# Design review: a minibinder against a DUF721 domain-containing protein

The starting design is a helical minibinder of 91 residues, set against a DUF721 domain-containing protein from Pseudomonadota. Its first two helices cover a hydrophobic stretch near the target's N-terminus, while the second and third also meet a more polar surface.

Target sequence: MKHISDVITKDLGLNRENSSLLDQKTKILKHLKDCLKDKPYKIENAYLKENTLYIENKSAEETESLRYDEREILRILDKINIRPEKIKFRTVIEN

Starting design: HVNASIRRIRRTVKNLKKLMKRLVAEPGYDKKEVLETSLLFVHLLEDQVIDAVEKGAKAGGDLAGAKRSAQRVFREASAYKKEIREAAAAL

The two are predicted to dock like this:
């Protein structure tokens, strides 16, 4: 199997910081989606900034369900050594 | 500073789209993996646009121009994510 992220980084002339950030994003999202696959919500995006983890989805109803599961999400992330000081849940609506 | 960064991100989205079209057509690549990686990379570029606007707001630059440029990137990225999801669903 070819490493798609390496091909992207090399072909687009991107730096190693972008490759490292993509790897981190992949790890967080894959782990959350795997552990939360039976939940009634679908995580669209996640990223770390200044010790805050931002979790985004498309539905206000799902955002509320996510907030209710915050402690479980923190336990899930702790297993992969991701320990944000806080989590912010956001609804993002595509135009 | 901010507008230049956002313009660079916009070009990267366009180049990513072209690259992914080539990789999806190439027999040595797993099509599902190409599409999933593309989606993650689009999200990363969107994160970087948000960061650029926030830095511009702190620096006091042309925030209205930066927001307009960011909206353009988000619209293009949103259209591309829709294409990716539709292509993935067809597999």
């Amino acid at each position: 199997m070819k490493h798609i992220s390496d091909v992207i980084t090399k072909d687009l002339g991107l730096n190693r910081e972008n490759s490292s950030l993509l790897d981190q994003k992949t790890k967080i999202l894959k782990h959350l989606k795997d552990c939360l696959k039976d939940k009634p919500y679908k995580i669209e995006n996640a990223y770390l900034k200044e010790n805050t983890l931002y979790i985004e989805n498309k539905s206000a109803e799902e955002t509320e369900s996510l907030r209710y599961d915050e402690r479980e999400i923190l336990r899930i992330l702790d297993k992969i050594n991701i320990r944000p000081e806080k989590i912010k849940f956001r609804t993002v609506i595509e135009n | 500073h901010v507008n230049a960064s956002i313009r660079r991100i916009r070009r990267t989205v366009k180049n990513l789209k072209k690259l992914m079209k080539r990789l999806v057509a190439e027999p040595g690549y797993d099509k599902k993996e190409v599409l999933e990686t593309s989606l993650l990379f689009v999200h990363l570029l969107e994160d970087q646009v948000i960061d650029a606007v926030e830095k511009g707001a702190k620096a006091g630059g042309d925030l209205a121009g930066a927001k307009r440029s960011a909206q353009r990137v988000f619209r293009e990225a949103s259209a591309y994510k829709k294409e990716i999801r539709e292509a993935a669903a067809a597999l």

Binder L16, L19, L23, Y29, V34 and T37 gather around target I4, V7, I8 and L12. Helix 2 continues past target L22 and K25 to the strand residues E44, N45, Y47 and K49, and helix 3 adds salt bridges to target E44 and E94.

All structures and binding changes here are computed, not measured in the lab. Each round makes one replacement in the template, meaning the best binder so far.

## Round 1: D47T

Binder D47, on helix 2, forms a salt bridge with target K25, hydrogen-bonds to N45 and rests against Y47. Given D47T, predicted binding drops, and aspartate stays. The variant cannot be placed reliably, but a short, neutral threonine probably gives up the pairing with the lysine.

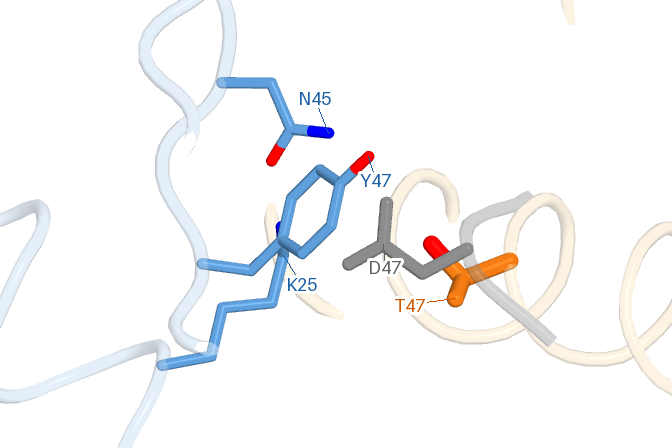
D47T with target K25, N45 and Y47, showing the old side chain in gray, the new one in orange and target residues in blue. These views use one predicted model apiece and draw its polar contacts as dashes; the discussion ignores those that don't recur across predictions.

## Round 2: Q48N

Binder Q48, next along helix 2, hydrogen-bonds to target N18. The affinity prediction for Q48N is an improvement over the template, and the replacement is carried forward. Asparagine keeps the bond, while binder R22 loses its salt bridge to target D11. The shorter amide may have less flexibility to give up on binding, though the contacts alone do not explain the gain.

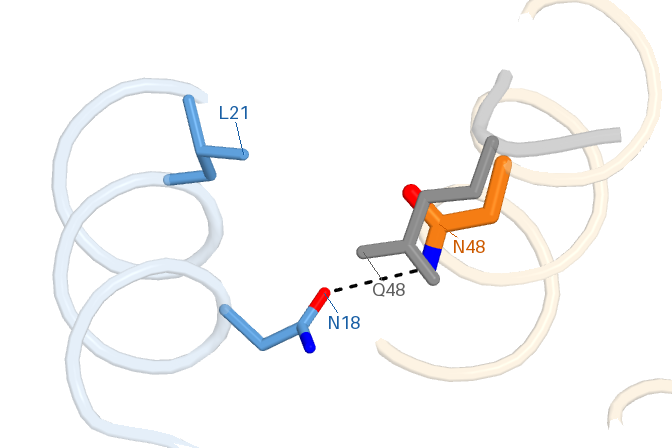
Q48N beside target N18 and L21.

## Round 3: Y29V

Binder Y29 sits in the loop after helix 1 and leans on target I4. The short version for Y29V: likely worse binding, so tyrosine remains. No dependable arrangement emerges, but valine may be too short to cover the isoleucine from this loop.

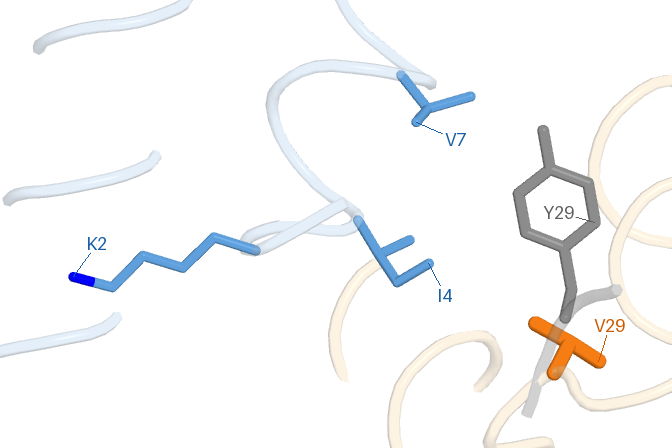
Y29V with target K2, I4 and V7.

## Round 4: L44T

In the template, L44 on helix 2 lies against target N18, L21 and K25. Predicted affinity after L44T stands far below that of the template. The new contacts are uncertain, but a small polar residue presumably fills this space poorly, and its branching also suits a helix less well.

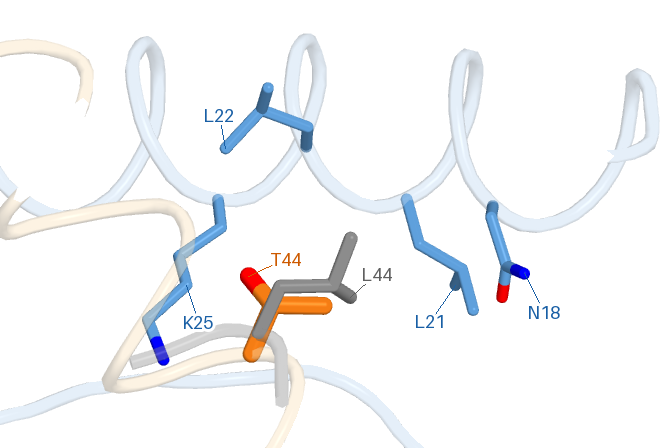
L44T among target N18, L21, L22 and K25.

## Round 5: L16W

Binder L16, on helix 1, meets target I8 and L12. Our model suggests that L16W hinders recognition of the target, and leucine is kept. The variant has no trustworthy pose. Tryptophan may simply be too bulky for these closely fitted aliphatic side chains.

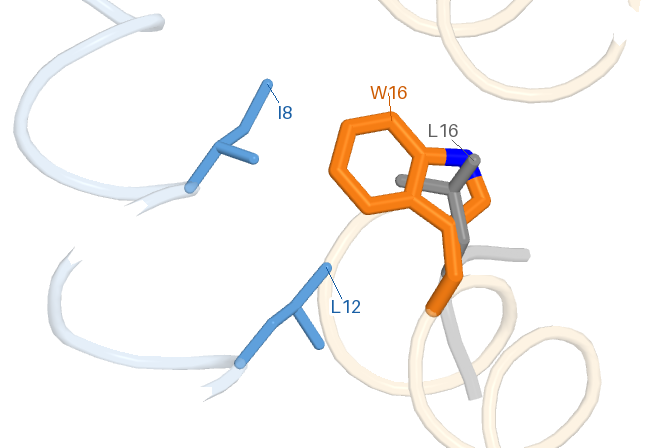
L16W next to target I8 and L12.

## Round 6: H43N

Binder H43, on helix 2, touches target K25, E44 and N45 and hydrogen-bonds to the E44 backbone. With H43N on the binder, computed binding is down against the template. Asparagine preserves the backbone bond but stops packing against target E44, and binder K81 loses its bridge to target E94. The histidine ring seems to offer something beyond the hydrogen bond.

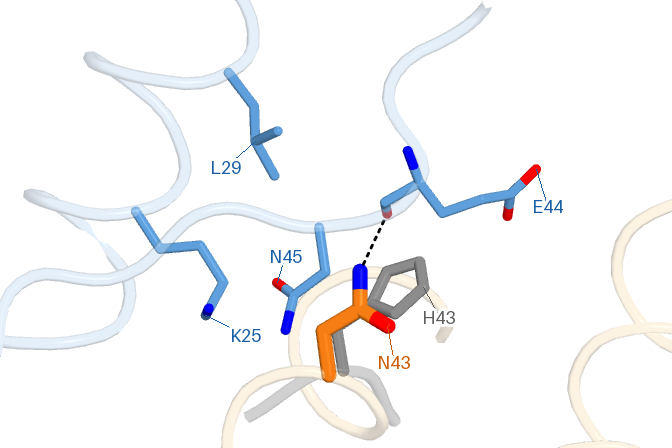
H43N with target K25, L29, E44 and N45.

## Round 7: S38Y

Binder S38, on helix 2, only grazes target I8. Modelled binding, given S38Y, drops sharply, so serine stays. The complex is too uncertain to read, but there may be no room for an aromatic ring here.

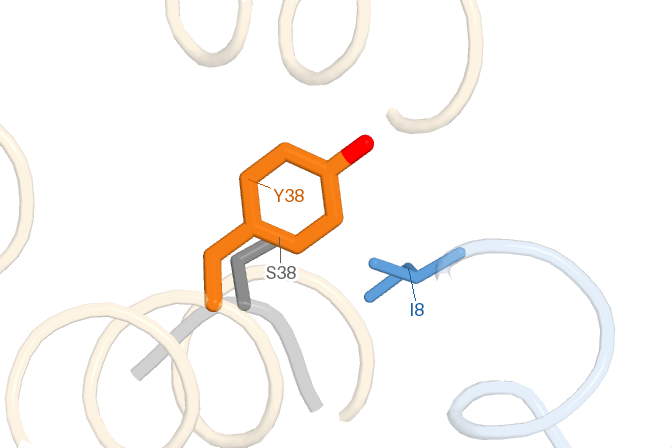
S38Y near target I8.

## Round 8: D47E

Binder D47 engages target K25, N45 and Y47, and also lies near the like charge of target E56. The affinity prediction for D47E is a large improvement, and it joins Q48N in the template.

Glutamate keeps those partners and is no longer close to target E56. Elsewhere, binder M20 meets target I8, binder L40 meets target K25 and binder R22 regains target D11, while binder F41 leaves target S5. The extra methylene probably places the charge better and lets the helices settle.

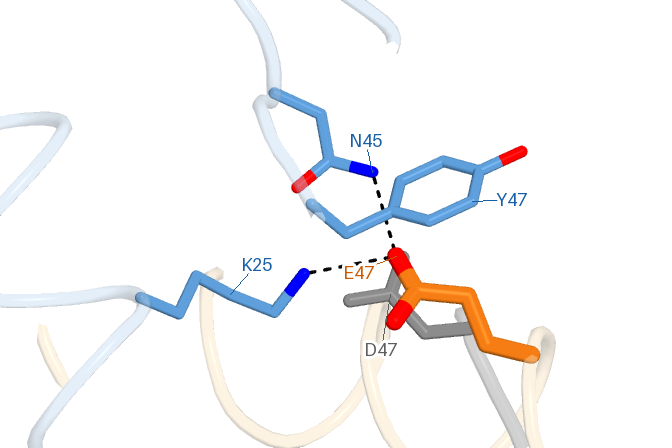
D47E facing target K25, N45 and Y47.

## Round 9: H43A

Binder H43 now hydrogen-bonds to both the side chain and backbone of target E44, and still touches K25 and N45. The short version for H43A: likely much worse binding. Alanine only brushes target K25 and N45. Losing both the packing and the hydrogen bonds apparently outweighs relief of a like-charge approach between binder E46 and target E94.

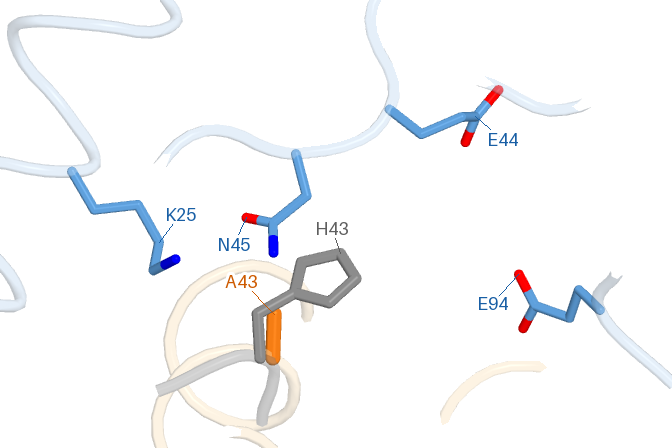
H43A with target K25, E44, N45 and E94.

## Round 10: L39R

Binder L39, on helix 2, makes only marginal contact with target E44. Computed affinity after L39R stands below that of the template, which keeps leucine.

Arginine forms a salt bridge with target E44 and hydrogen-bonds to its backbone and to N45, but approaches the positive target K33. Binder H43 loses its packing and backbone bond to target E44 and gains contacts with K25 and Y47. Displacing the histidine may cost more than the new bonds return.

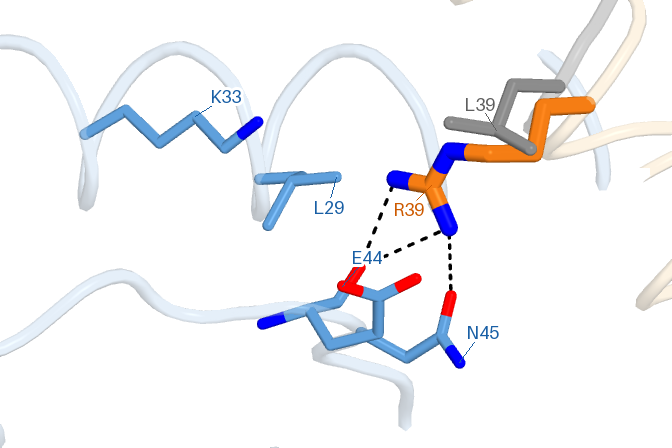
L39R among target L29, K33, E44 and N45.

## Round 11: K81R

Binder K81, on helix 3, forms a salt bridge with target E94. Our model suggests that K81R strongly hinders recognition, so lysine remains. Arginine makes the same bridge, and the contacts leave this large decline unexplained.

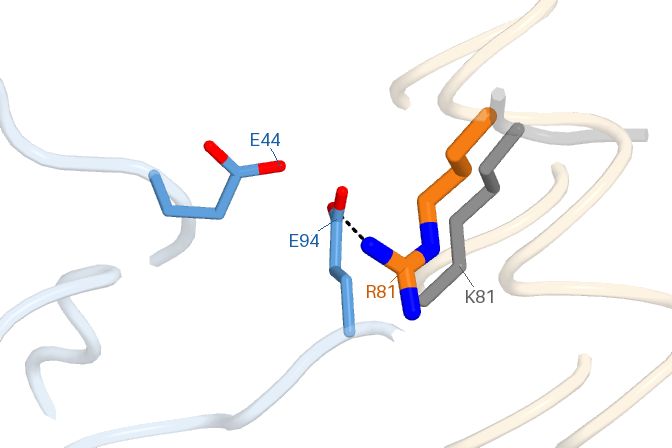
K81R with target E44 and E94.

## Round 12: E47F

Binder E47 pairs with target K25, hydrogen-bonds to N45 and lies against Y47. With E47F on the binder, predicted binding is far down against the template. No reliable placement is found. Phenylalanine could in principle stack on the tyrosine, but it supplies neither the charge nor the hydrogen bond, which is the likely cost.

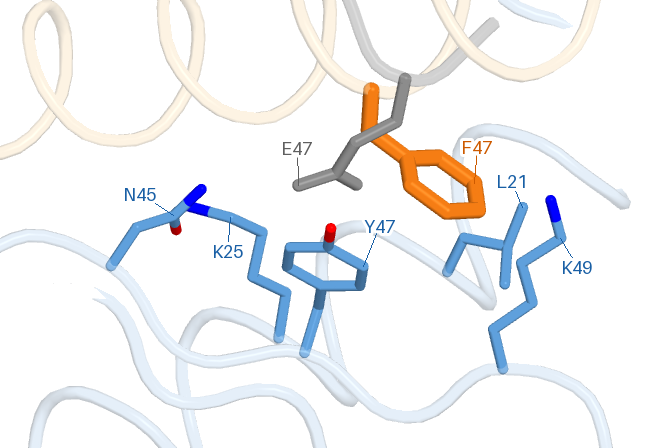
E47F amid target L21, K25, N45, Y47 and K49.

## Round 13: T37M

Binder T37, on helix 2, rests on target I4 and I8. Given T37M, expected binding stays about level, and the template keeps threonine. Methionine holds those contacts and also reaches target S5 and L22. The cost of ordering a flexible side chain may offset the wider coverage.

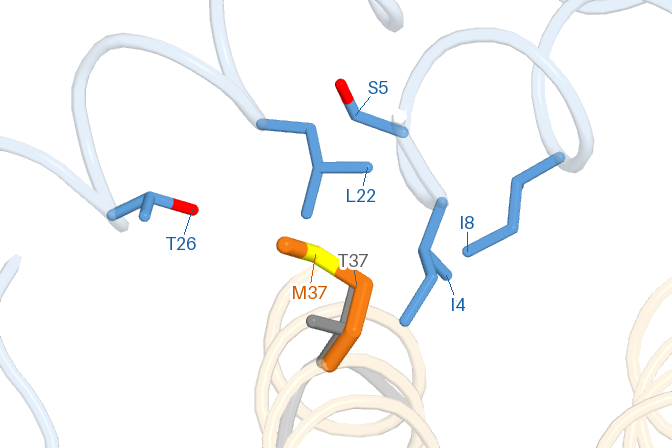
T37M with target I4, S5, I8, L22 and T26.

## Round 14: L39S

Binder L39 still sits at the fringe of the interface, just reaching target E44. The affinity prediction for L39S is a steep decline from the template. Serine has no lasting target contact, and binder H43 stops packing against target E44. Since arginine disturbs the same contact, leucine may act indirectly, supporting helix 2 and the histidine one turn away.

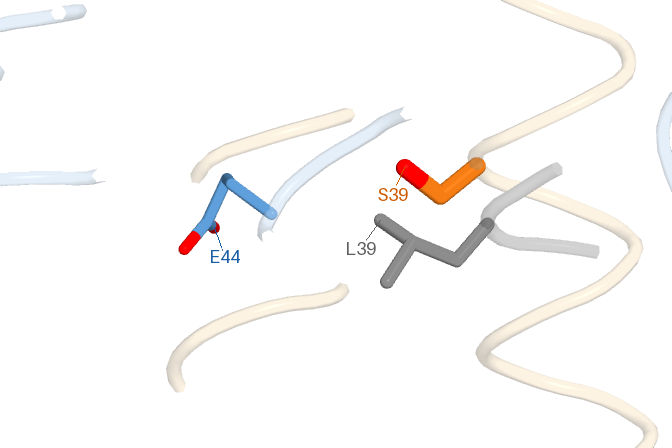
L39S near target E44.

## Round 15: R85V

Binder R85, on helix 3, forms salt bridges with target E44 and E94, close to the positive K58. The short version for R85V: likely worse binding, and arginine stays. Valine makes no persistent target contact, although binder S78 gains a hydrogen bond to the backbone of target N95. The bridges appear to be worth the nearby repulsion.

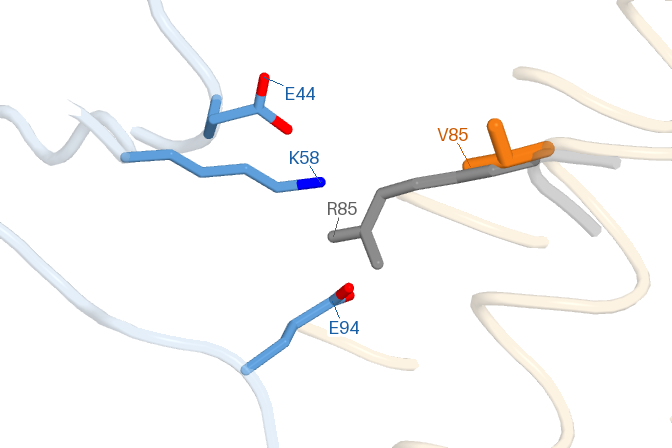
R85V with target E44, K58 and E94.

## Round 16: F41V

Binder F41, on helix 2, spans target I8, L12, L14 and L22. Predicted affinity after F41V stands above that of the template, and the replacement is kept. Valine touches only target L22, while binder L23 takes over from M20 against target I8. Removing the ring may ease crowding between the helices, though the contacts do not establish this.

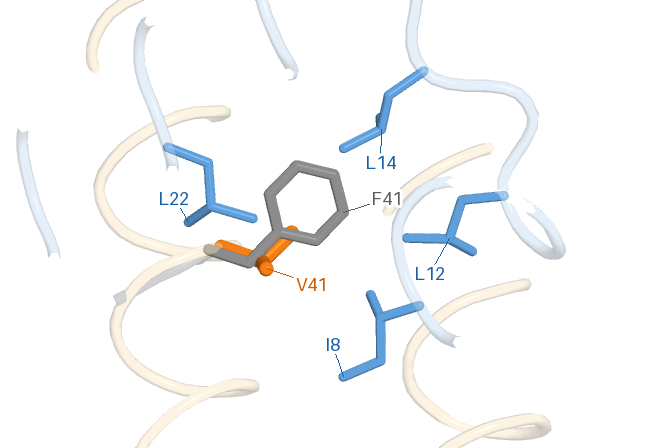
F41V among target I8, L12, L14 and L22.

## The design with F41V+D47E+Q48N

The highest-ranked variant carries F41V+D47E+Q48N. It is predicted to bind far better than the start, and its interface is modelled with confidence.

Final sequence: HVNASIRRIRRTVKNLKKLMKRLVAEPGYDKKEVLETSLLVVHLLEENVIDAVEKGAKAGGDLAGAKRSAQRVFREASAYKKEIREAAAAL

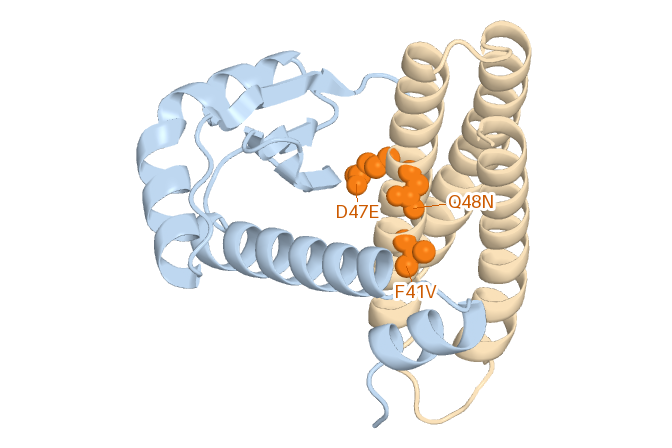
The whole final complex, with the target in pale blue, the binder in pale orange and the side chains of F41V+D47E+Q48N as orange spheres.

## What this target wants from a binder

The predictions favor an interface centred on binder helix 2. Position 47 does best with glutamate facing target K25, N45 and Y47, ahead of aspartate and the uncharged alternatives tried. Around it on the binder, they favor histidine at 43 for packing and a backbone hydrogen bond, leucines at 39 and 44, a short amide at 48 and a compact valine at 41.

Over the target's hydrophobic N-terminal stretch, the preferred binder residues are leucine at 16, tyrosine at 29 and a small serine at 38, while 37 accepts threonine or methionine. On helix 3, the predictions favor arginine at 85, which pairs with target E44, and lysine at 81, although its bridge is absent from the final interface.

They disfavor large aromatics at binder positions 16, 38 and 47, and the smaller side chains tried at 29, 39, 43, 44 and 85. They also disfavor arginine at 39 and 81, where added or preserved salt bridges still come with weaker predicted binding.